# Swaps in a minibinder against a thioredoxin domain-containing protein

The target is a thioredoxin domain-containing protein from Burkholderiales.

Target sequence: MSASEPLLIACLCAAWCGTCREYEPLFDSLRVEHPDAQFAWVDIEDNDEVLGPIDVENFPTLLIARGDTPLFFGTVLPHVQTLARLVQSAAEGNLPGVREMGLEGMPARIRALRSHDV

Starting binder sequence: PSLAAKVERLRGKPPLEAVRGILGAALEEAERRLREADFASEEHRERVRSFVEAARRFLRLIRELRREPGKSPEDIRIRLAYINIVRRLRRALQ

Here is the predicted structure of the unmutated complex.
Amino acid sequence: MSASEPLLIACLCAAWCGTCREYEPLFDSLRVEHPDAQFAWVDIEDNDEVLGPIDVENFPTLLIARGDTPLFFGTVLPHVQTLARLVQSAAEGNLPGVREMGLEGMPARIRALRSHDV
Amino acid sequence: PSLAAKVERLRGKPPLEAVRGILGAALEEAERRLREADFASEEHRERVRSFVEAARRFLRLIRELRREPGKSPEDIRIRLAYINIVRRLRRALQ
Repeated sequence: MSASEPLLIACLCAAWCGTCREYEPLFDSLRVEHPDAQFAWVDIEDNDEVLGPIDVENFPTLLIARGDTPLFFGTVLPHVQTLARLVQSAAEGNLPGVREMGLEGMPARIRALRSHDV
Repeated sequence: PSLAAKVERLRGKPPLEAVRGILGAALEEAERRLREADFASEEHRERVRSFVEAARRFLRLIRELRREPGKSPEDIRIRLAYINIVRRLRRALQ
């Protein structure tokens, strides 16, 4: 029973952010370890439509979702171990949920970018 | 020049002095609309109000900034606030 919707792991960043540039290869390194998840790197200056009503207040900011259901949204330290723990918790169904209003459409808008990612 | 034209100028990331002028004029027009216009929906009114509040905060934030924001952690917040303001102005036009 296994027809869970796929995880989306998205990082919201901008090209001018040095922390983001250092984080991107660490973010990509986890893709190999989670082949059933979709990893997306999103430049929000180029793709601000994904945000809808949501303000991003710092970088890097992660969105984790299963299907269209957000499981995590927030600024994270740019460490691969932090990301790995969050992704594992999401896969296990152990994230506490998201309280931010307005996130419902964000996963779909990000998936529509067809990244490789933009 | 229309608010739509102001959005396009702001997307070009002009120098801060131009940003203050363009955004200041956009703010004055948005404030006028909130006082005087009939809005097609409360949702549209709220988008305009949201821009007004954010624009006021942003203009205060940059009031005494003497240099273009760089890439420091503090400057990241200014650059993010700018992204959010241009987006809110665009949404206020819809």

Every structure and binding outcome here is computed, and none comes from measurement.

## Step 1: K71R

The binder's K71 sits in a loop, close to the like charge of target R21. With K71R, the binder is expected to bind about as tightly, so the starting design remains the incumbent, the best design so far. Arginine keeps a positive charge near target R21, which probably leaves any repulsion in place.

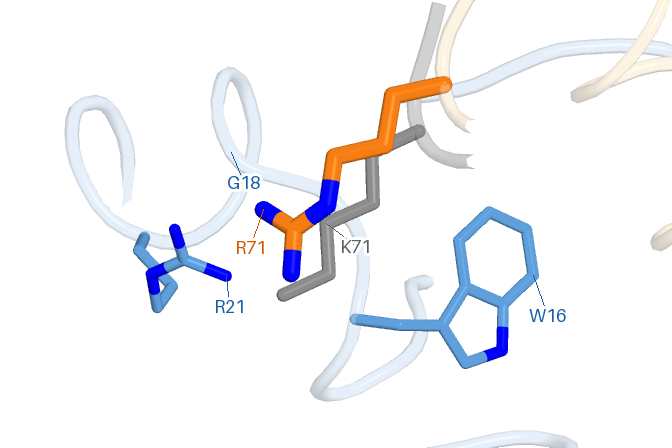
K71R beside target W16, G18 and R21, with the old side chain in gray, the new one in orange and target residues in blue. Each close-up shows one of several predicted models, with close polar atoms joined by dashes; only those that persist from model to model count as bonds in the text.

## Step 2: R91I

R91, on the binder's helix 4, only grazes target G52 and P53. The R91I variant is predicted to keep roughly the affinity of the incumbent, and is not adopted. Isoleucine finds no lasting contact, and arginine apparently has little to lose in this design.

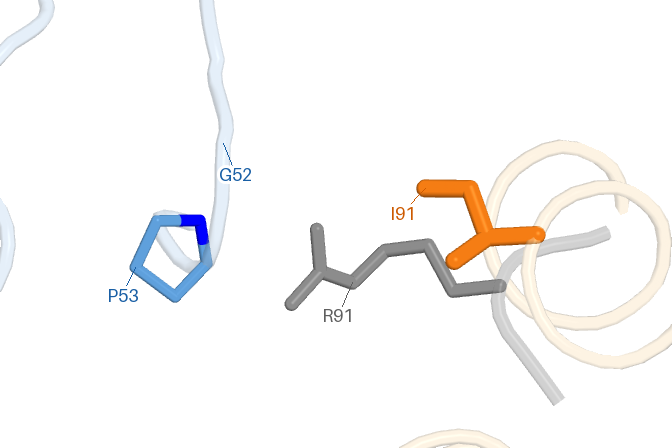
R91I next to target G52 and P53.

## Step 3: I83N+R87T

On helix 4, binder I83 rests against target E45. Binder R87 lies along target D48 and L51, hydrogen-bonds to the backbone of G52 and I54, and forms a salt bridge with D55. Against the incumbent, I83N+R87T loses heavily on predicted affinity.

The variant has no reliable docked arrangement. Removing a hydrophobic side chain together with a long polar one may cost too much contact, but their shares cannot be separated.

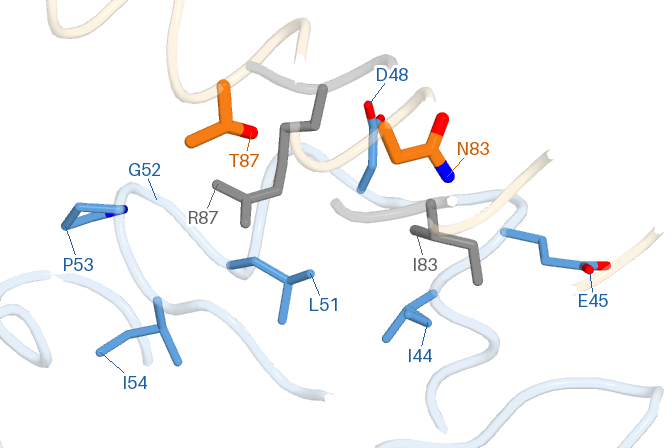
I83N+R87T among target I44, E45, D48 and L51 to I54.

## Step 4: R79P+N84R

Binder R79 leans on target W16, while N84, further along helix 4, touches target D55 and hydrogen-bonds to the backbone of V56. With R79P+N84R, the binder is expected to bind far less tightly, and its placement becomes uncertain. Proline may distort the helix, and arginine may be too long to replace asparagine's hydrogen bond. Either could account for the loss.

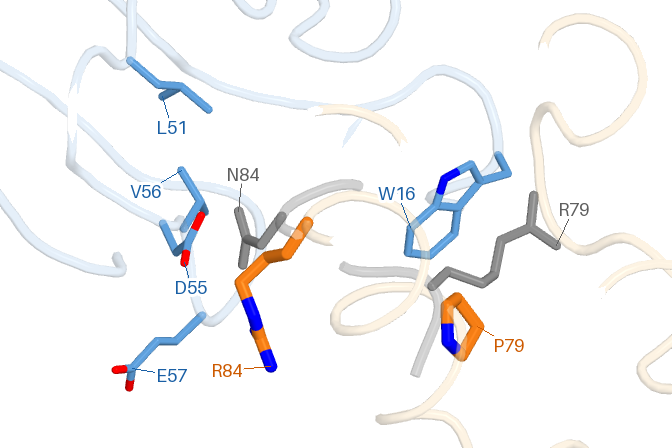
R79P+N84R with target W16, L51 and D55 to E57.

## Step 5: P1Q+K71M

The binder's terminal P1 has no stable contact with the target, and K71 still lies near target R21. The P1Q+K71M variant is predicted to gain affinity, and becomes the incumbent.

Binder Q1 remains out of contact, whereas M71 settles against target W16. Unlike the arginine of step 1, methionine removes the like charge and offers a flexible, nonpolar surface to the indole ring. That is a plausible source of the gain, although neither swap is tested alone.

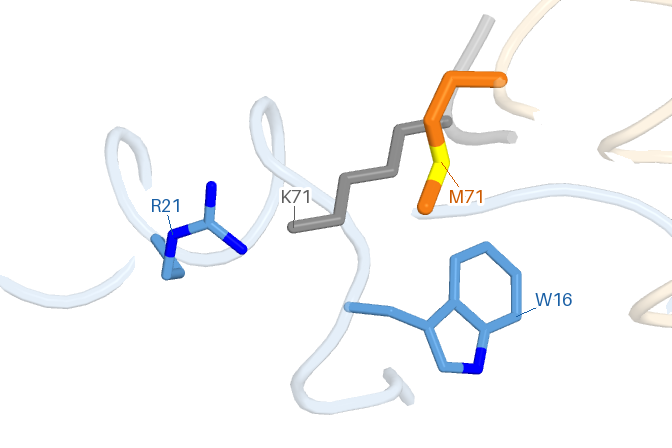
K71M with target W16 and R21.

## Step 6: R11I

In the incumbent, R11 on helix 1 forms a salt bridge with target D48. Against that design, R11I loses on predicted affinity. Isoleucine makes no persistent contact, and binder R91 also slips off target G52. A short hydrocarbon side chain seems to lack both the reach and the charge for this acidic patch.

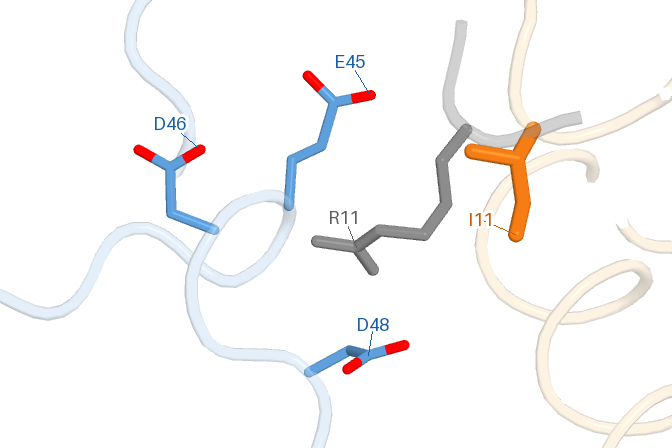
R11I facing target E45, D46 and D48.

## Step 7: R56A+R87S

Binder R56, on helix 3, has no regular partner on the target. Binder R87 holds its network with target D48, L51, G52, I54 and D55. With R56A+R87S, the binder is expected to bind far more tightly, and both swaps join the incumbent.

S87 hydrogen-bonds to the backbone of target D48 and touches L51. Binder R11 gains a hydrogen bond to the backbone of target D46 and a salt bridge with E49, while binder L80 trades target E57 and N58 for W16. The small serine may let the binder seat differently, so that gains elsewhere outweigh the lost network. A contribution from R56A cannot be excluded.

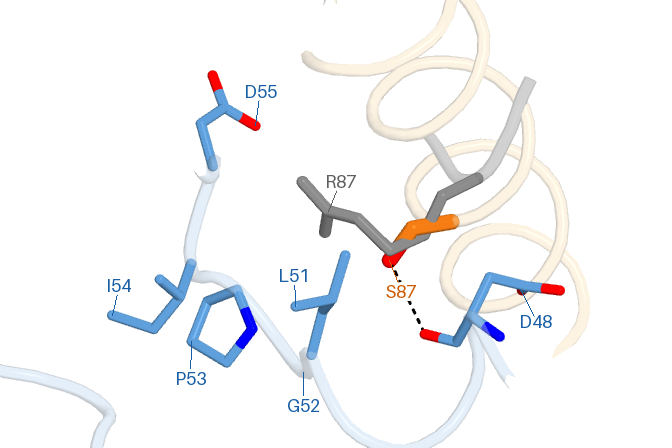
R87S beside target D48 and L51 to D55.

## Step 8: N84M+R91V

Binder N84 meets target D55 and the backbone of V56, and binder R91 now rests on target G52 and P53. The N84M+R91V variant is predicted to lose affinity.

M84 touches target D55 and V56 without the hydrogen bond, and V91 reaches only G52. Binder L80 also leaves target W16, and binder S87 leaves target L51. Nonpolar contact may be a poor substitute for asparagine's bond, though the reduced coverage at position 91 could also matter.

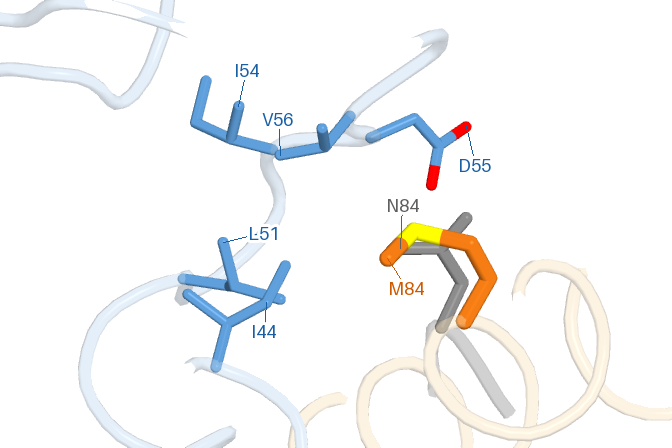
N84M among target I44, L51 and I54 to V56.

## Step 9: I83Y+N84Y

Binder I83 lies against target I44 and E45, next to N84 and its bond to the target backbone. Against the incumbent, I83Y+N84Y loses by a wide margin on predicted affinity. No dependable binding geometry emerges. Two adjacent aromatic rings are probably more than this closely fitted face of the helix can accommodate.

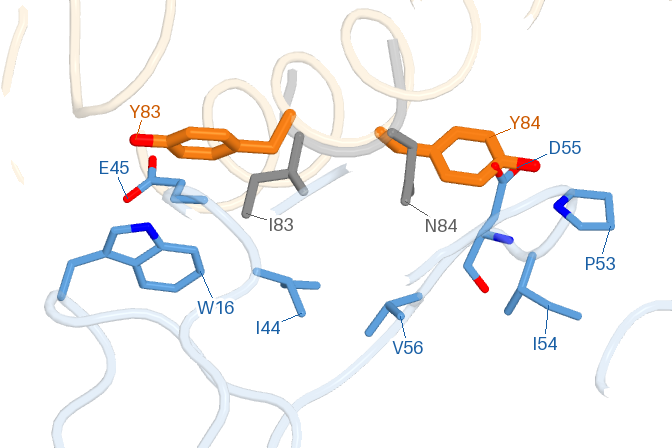
I83Y+N84Y laid onto the earlier design's pose, with target W16, I44, E45 and P53 to V56.

## Step 10: R79M

Binder R79 lies against the ring of target W16. With R79M, the binder is expected to bind much less tightly.

Methionine still touches that ring, but binder R11 loses its salt bridge with target E49, and binder L80 shifts from target W16 to E57. Arginine may supply a cation–π interaction, or a charge suited to the acidic target, that methionine cannot. Keeping a contact need not preserve its value.

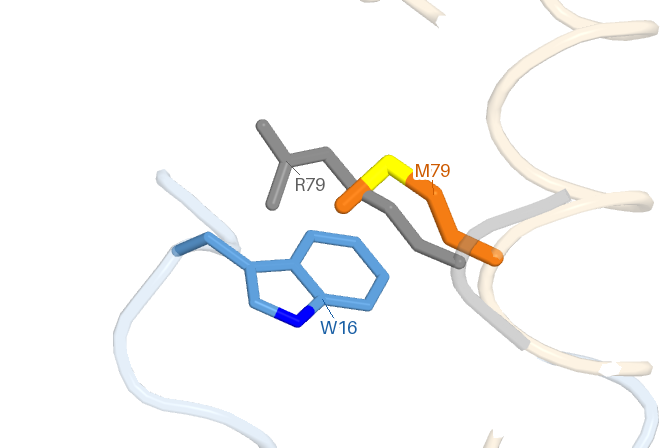
R79M against target W16.

## Step 11: N84Y+R90K

Binder N84 bonds to the backbone of target V56. Binder R90, on the same helix, forms a salt bridge with target D48 and touches E49. The N84Y+R90K variant is predicted to lose much of its affinity, and cannot be placed on the target with confidence. Since lysine retains the charge, tyrosine's bulk is the likelier cause, but the loss of arginine's broad guanidinium group may contribute.

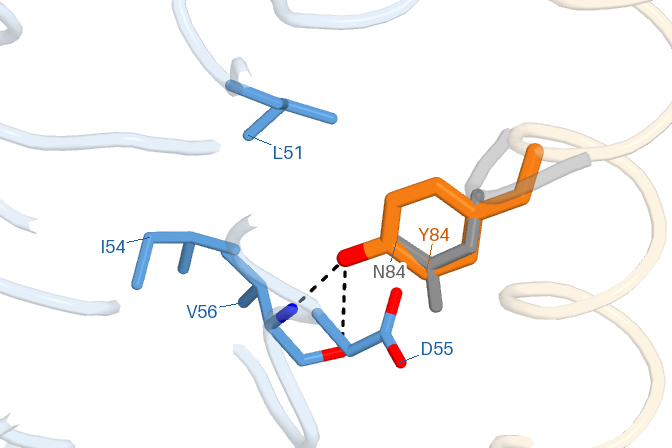
N84Y with target L51 and I54 to V56.

## Step 12: R11P

Binder R11 now pairs with target D48 and E49 and hydrogen-bonds to the backbone of D46. Against the incumbent, R11P loses badly on predicted affinity. Proline keeps none of these contacts, and binder R90 comes away from target E49. The lost polar network probably explains much of this, and proline may also disturb helix 1.

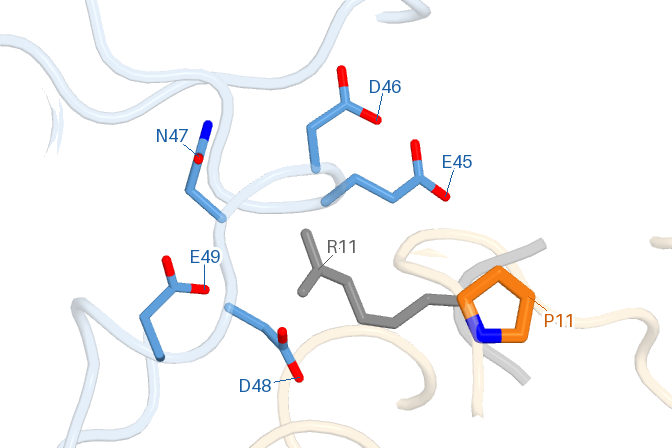
R11P opposite target E45 to E49.

## Step 13: R11V+I83L

Binder R11 engages target D46, D48 and E49, while binder I83 covers target I44 and E45. With R11V+I83L, the binder is expected to bind far less tightly.

V11 merely brushes target E45, and L83 keeps isoleucine's partners. Binder R90 adds packing against target D48, but binder S87 loses target L51. The single swaps at position 11 point to the missing arginine, without showing that leucine is harmless.

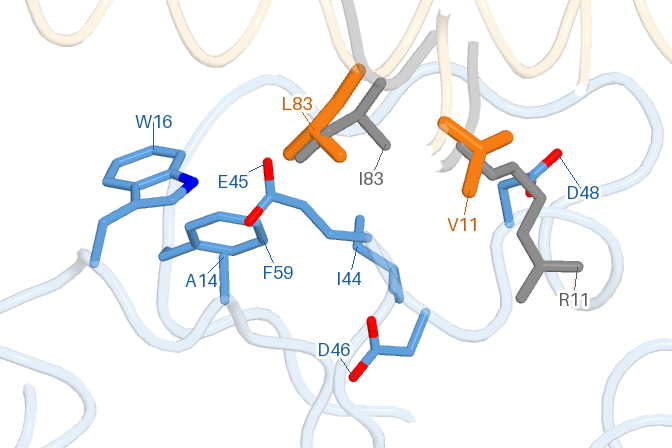
R11V+I83L with target A14, W16, I44 to D46, D48 and F59.

## Step 14: L80K+I83L

On helix 4, binder L80 nestles among target W16, V56 and F59, a turn away from I83 and its contacts with target I44 and E45. The L80K+I83L variant is predicted to suffer a large loss of affinity.

K80 keeps target W16 and bonds to the backbone of E57, but gives up V56 and F59. L83 retains its partners, and binder S87 again loses target L51. A charge probably suits this hydrophobic patch poorly, although I83L, shared with step 13, may bear part of the cost.

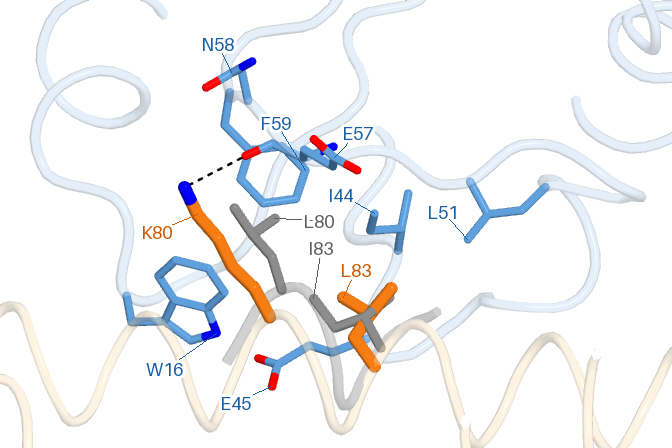
L80K+I83L with target W16, I44, E45, L51 and E57 to F59.

## Step 15: L61M+S87R

Binder L61, on helix 3, has no sustained target contact, while S87 meets target L51 and the backbone of D48. Against the incumbent, L61M+S87R loses heavily on predicted affinity.

M61 stays out of contact, and R87 recovers its original network. However, binder R11 loses target E49, and binder L80 moves from target W16 back to E57 and N58. This near reversal of step 7 suggests that arginine's many local contacts come at the expense of the overall fit, though a second swap again accompanies it.

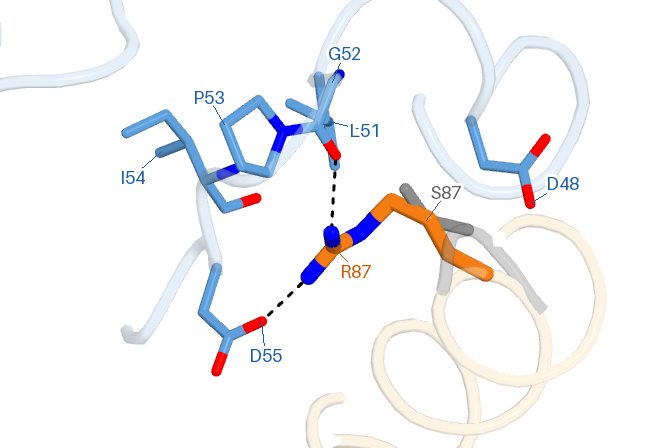
S87R beside target D48 and L51 to D55.

## Step 16: R88I+R90L

Binder R88 and R90 form salt bridges from helix 4 to target D55 and D48, respectively, and R90 also touches target E49. With R88I+R90L, the binder is expected to bind far more weakly, and no trustworthy complex is obtained. Hydrocarbon side chains cannot pair with carboxylates, so the loss of one or both bridges is the likely cause.

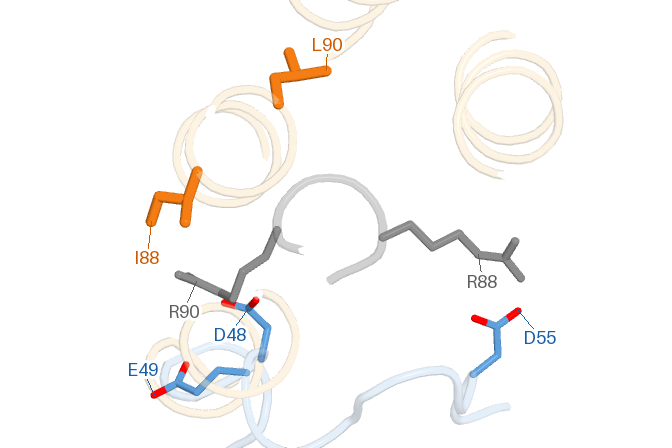
R88I+R90L laid onto the earlier design's pose, with target D48, E49 and D55.

## Step 17: R91H

Binder R91 lies over target G52 and P53 without forming a salt bridge. The R91H variant is predicted to gain affinity, and becomes the incumbent.

Histidine touches the same residues, and binder L80 loses target W16, so the contacts do not explain the gain. A compact ring may simply fit the glycine and proline surface better than a long, charged chain.

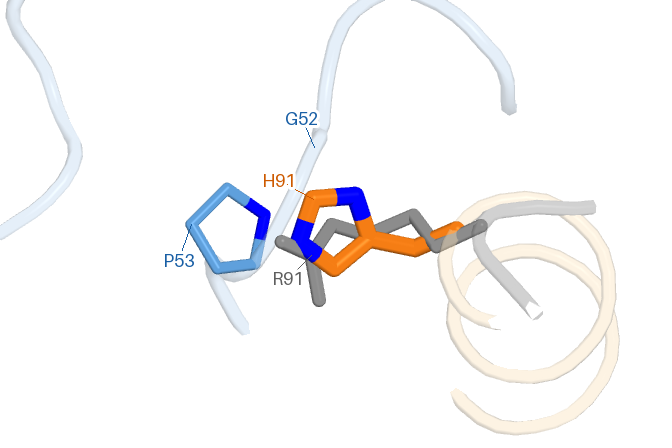
R91H over target G52 and P53.

## Step 18: R11F+N84D

Binder R11 ties into target D46, D48 and E49, and binder N84 adjoins target D55 while bonding to the backbone of V56. Against the incumbent, R11F+N84D falls far behind on predicted affinity.

Its position on the target is unresolved. Phenylalanine cannot form arginine's salt bridges, and aspartate would lack asparagine's hydrogen-bond donor while bringing a like charge near target D55. Both changes plausibly hurt.

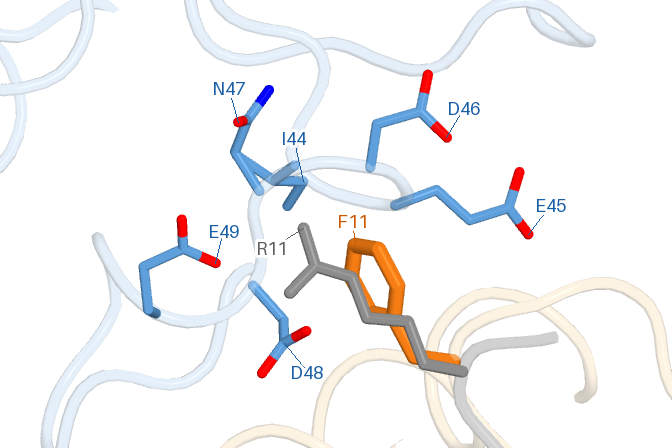
R11F laid onto the earlier design's pose, with target I44 to E49.

## The resulting design: P1Q+R56A+K71M+R87S+R91H

The incumbent from step 17 is the best design overall. It is predicted to bind far more tightly than the starting design, with a confidently modelled interface.

Final binder sequence: QSLAAKVERLRGKPPLEAVRGILGAALEEAERRLREADFASEEHRERVRSFVEAAARFLRLIRELRREPGMSPEDIRIRLAYINIVSRLRHALQ

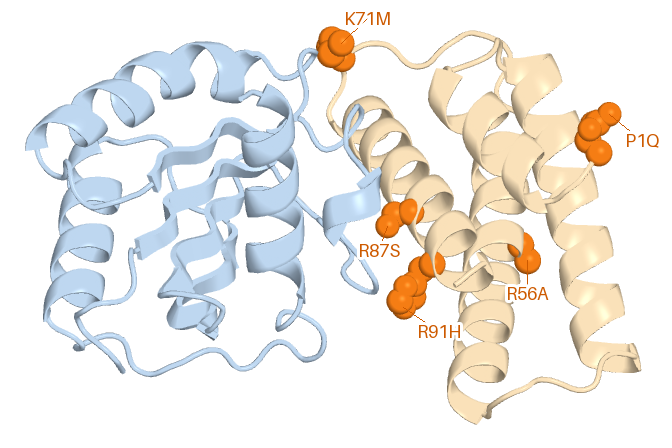
The whole final complex, with the target in pale blue, the binder in pale orange and side chains that differ from the start as orange spheres.

## What this target wants from a binder

The predictions favor an interface carried by binder helix 4, with support from helix 1 and loop residues. The target's acidic side chains call for positive partners: binder R11 for D48 and E49, K13 for E45, R88 for D55 and R90 for D48. The evidence is firmest for R11, since R88 and R90 change only in double swaps and K13 is never varied.

Around target W16, the predictions favor nonpolar side chains at binder positions 71 and 76, and arginine over methionine at 79. Binder L80 supplies hydrophobic contact to target V56 and F59, as binder I83 does to target I44 and E45. Along the target's backbone, compact side chains fare best: binder N84 bonds to V56, S87 bonds to D48 and, in the final design, G52, and H91 covers G52 and P53.

The predictions argue against removing the arginines at binder positions 11 and 79. With less certainty, because the swaps come in pairs, they also disfavor positive charge at 71 or 80, bulk at 83, 84 or 87, an acid at 84, hydrophobic residues at 88 and 90, and proline within helix 4. Throughout, they reward the fit of the whole interface over the reach of any one side chain.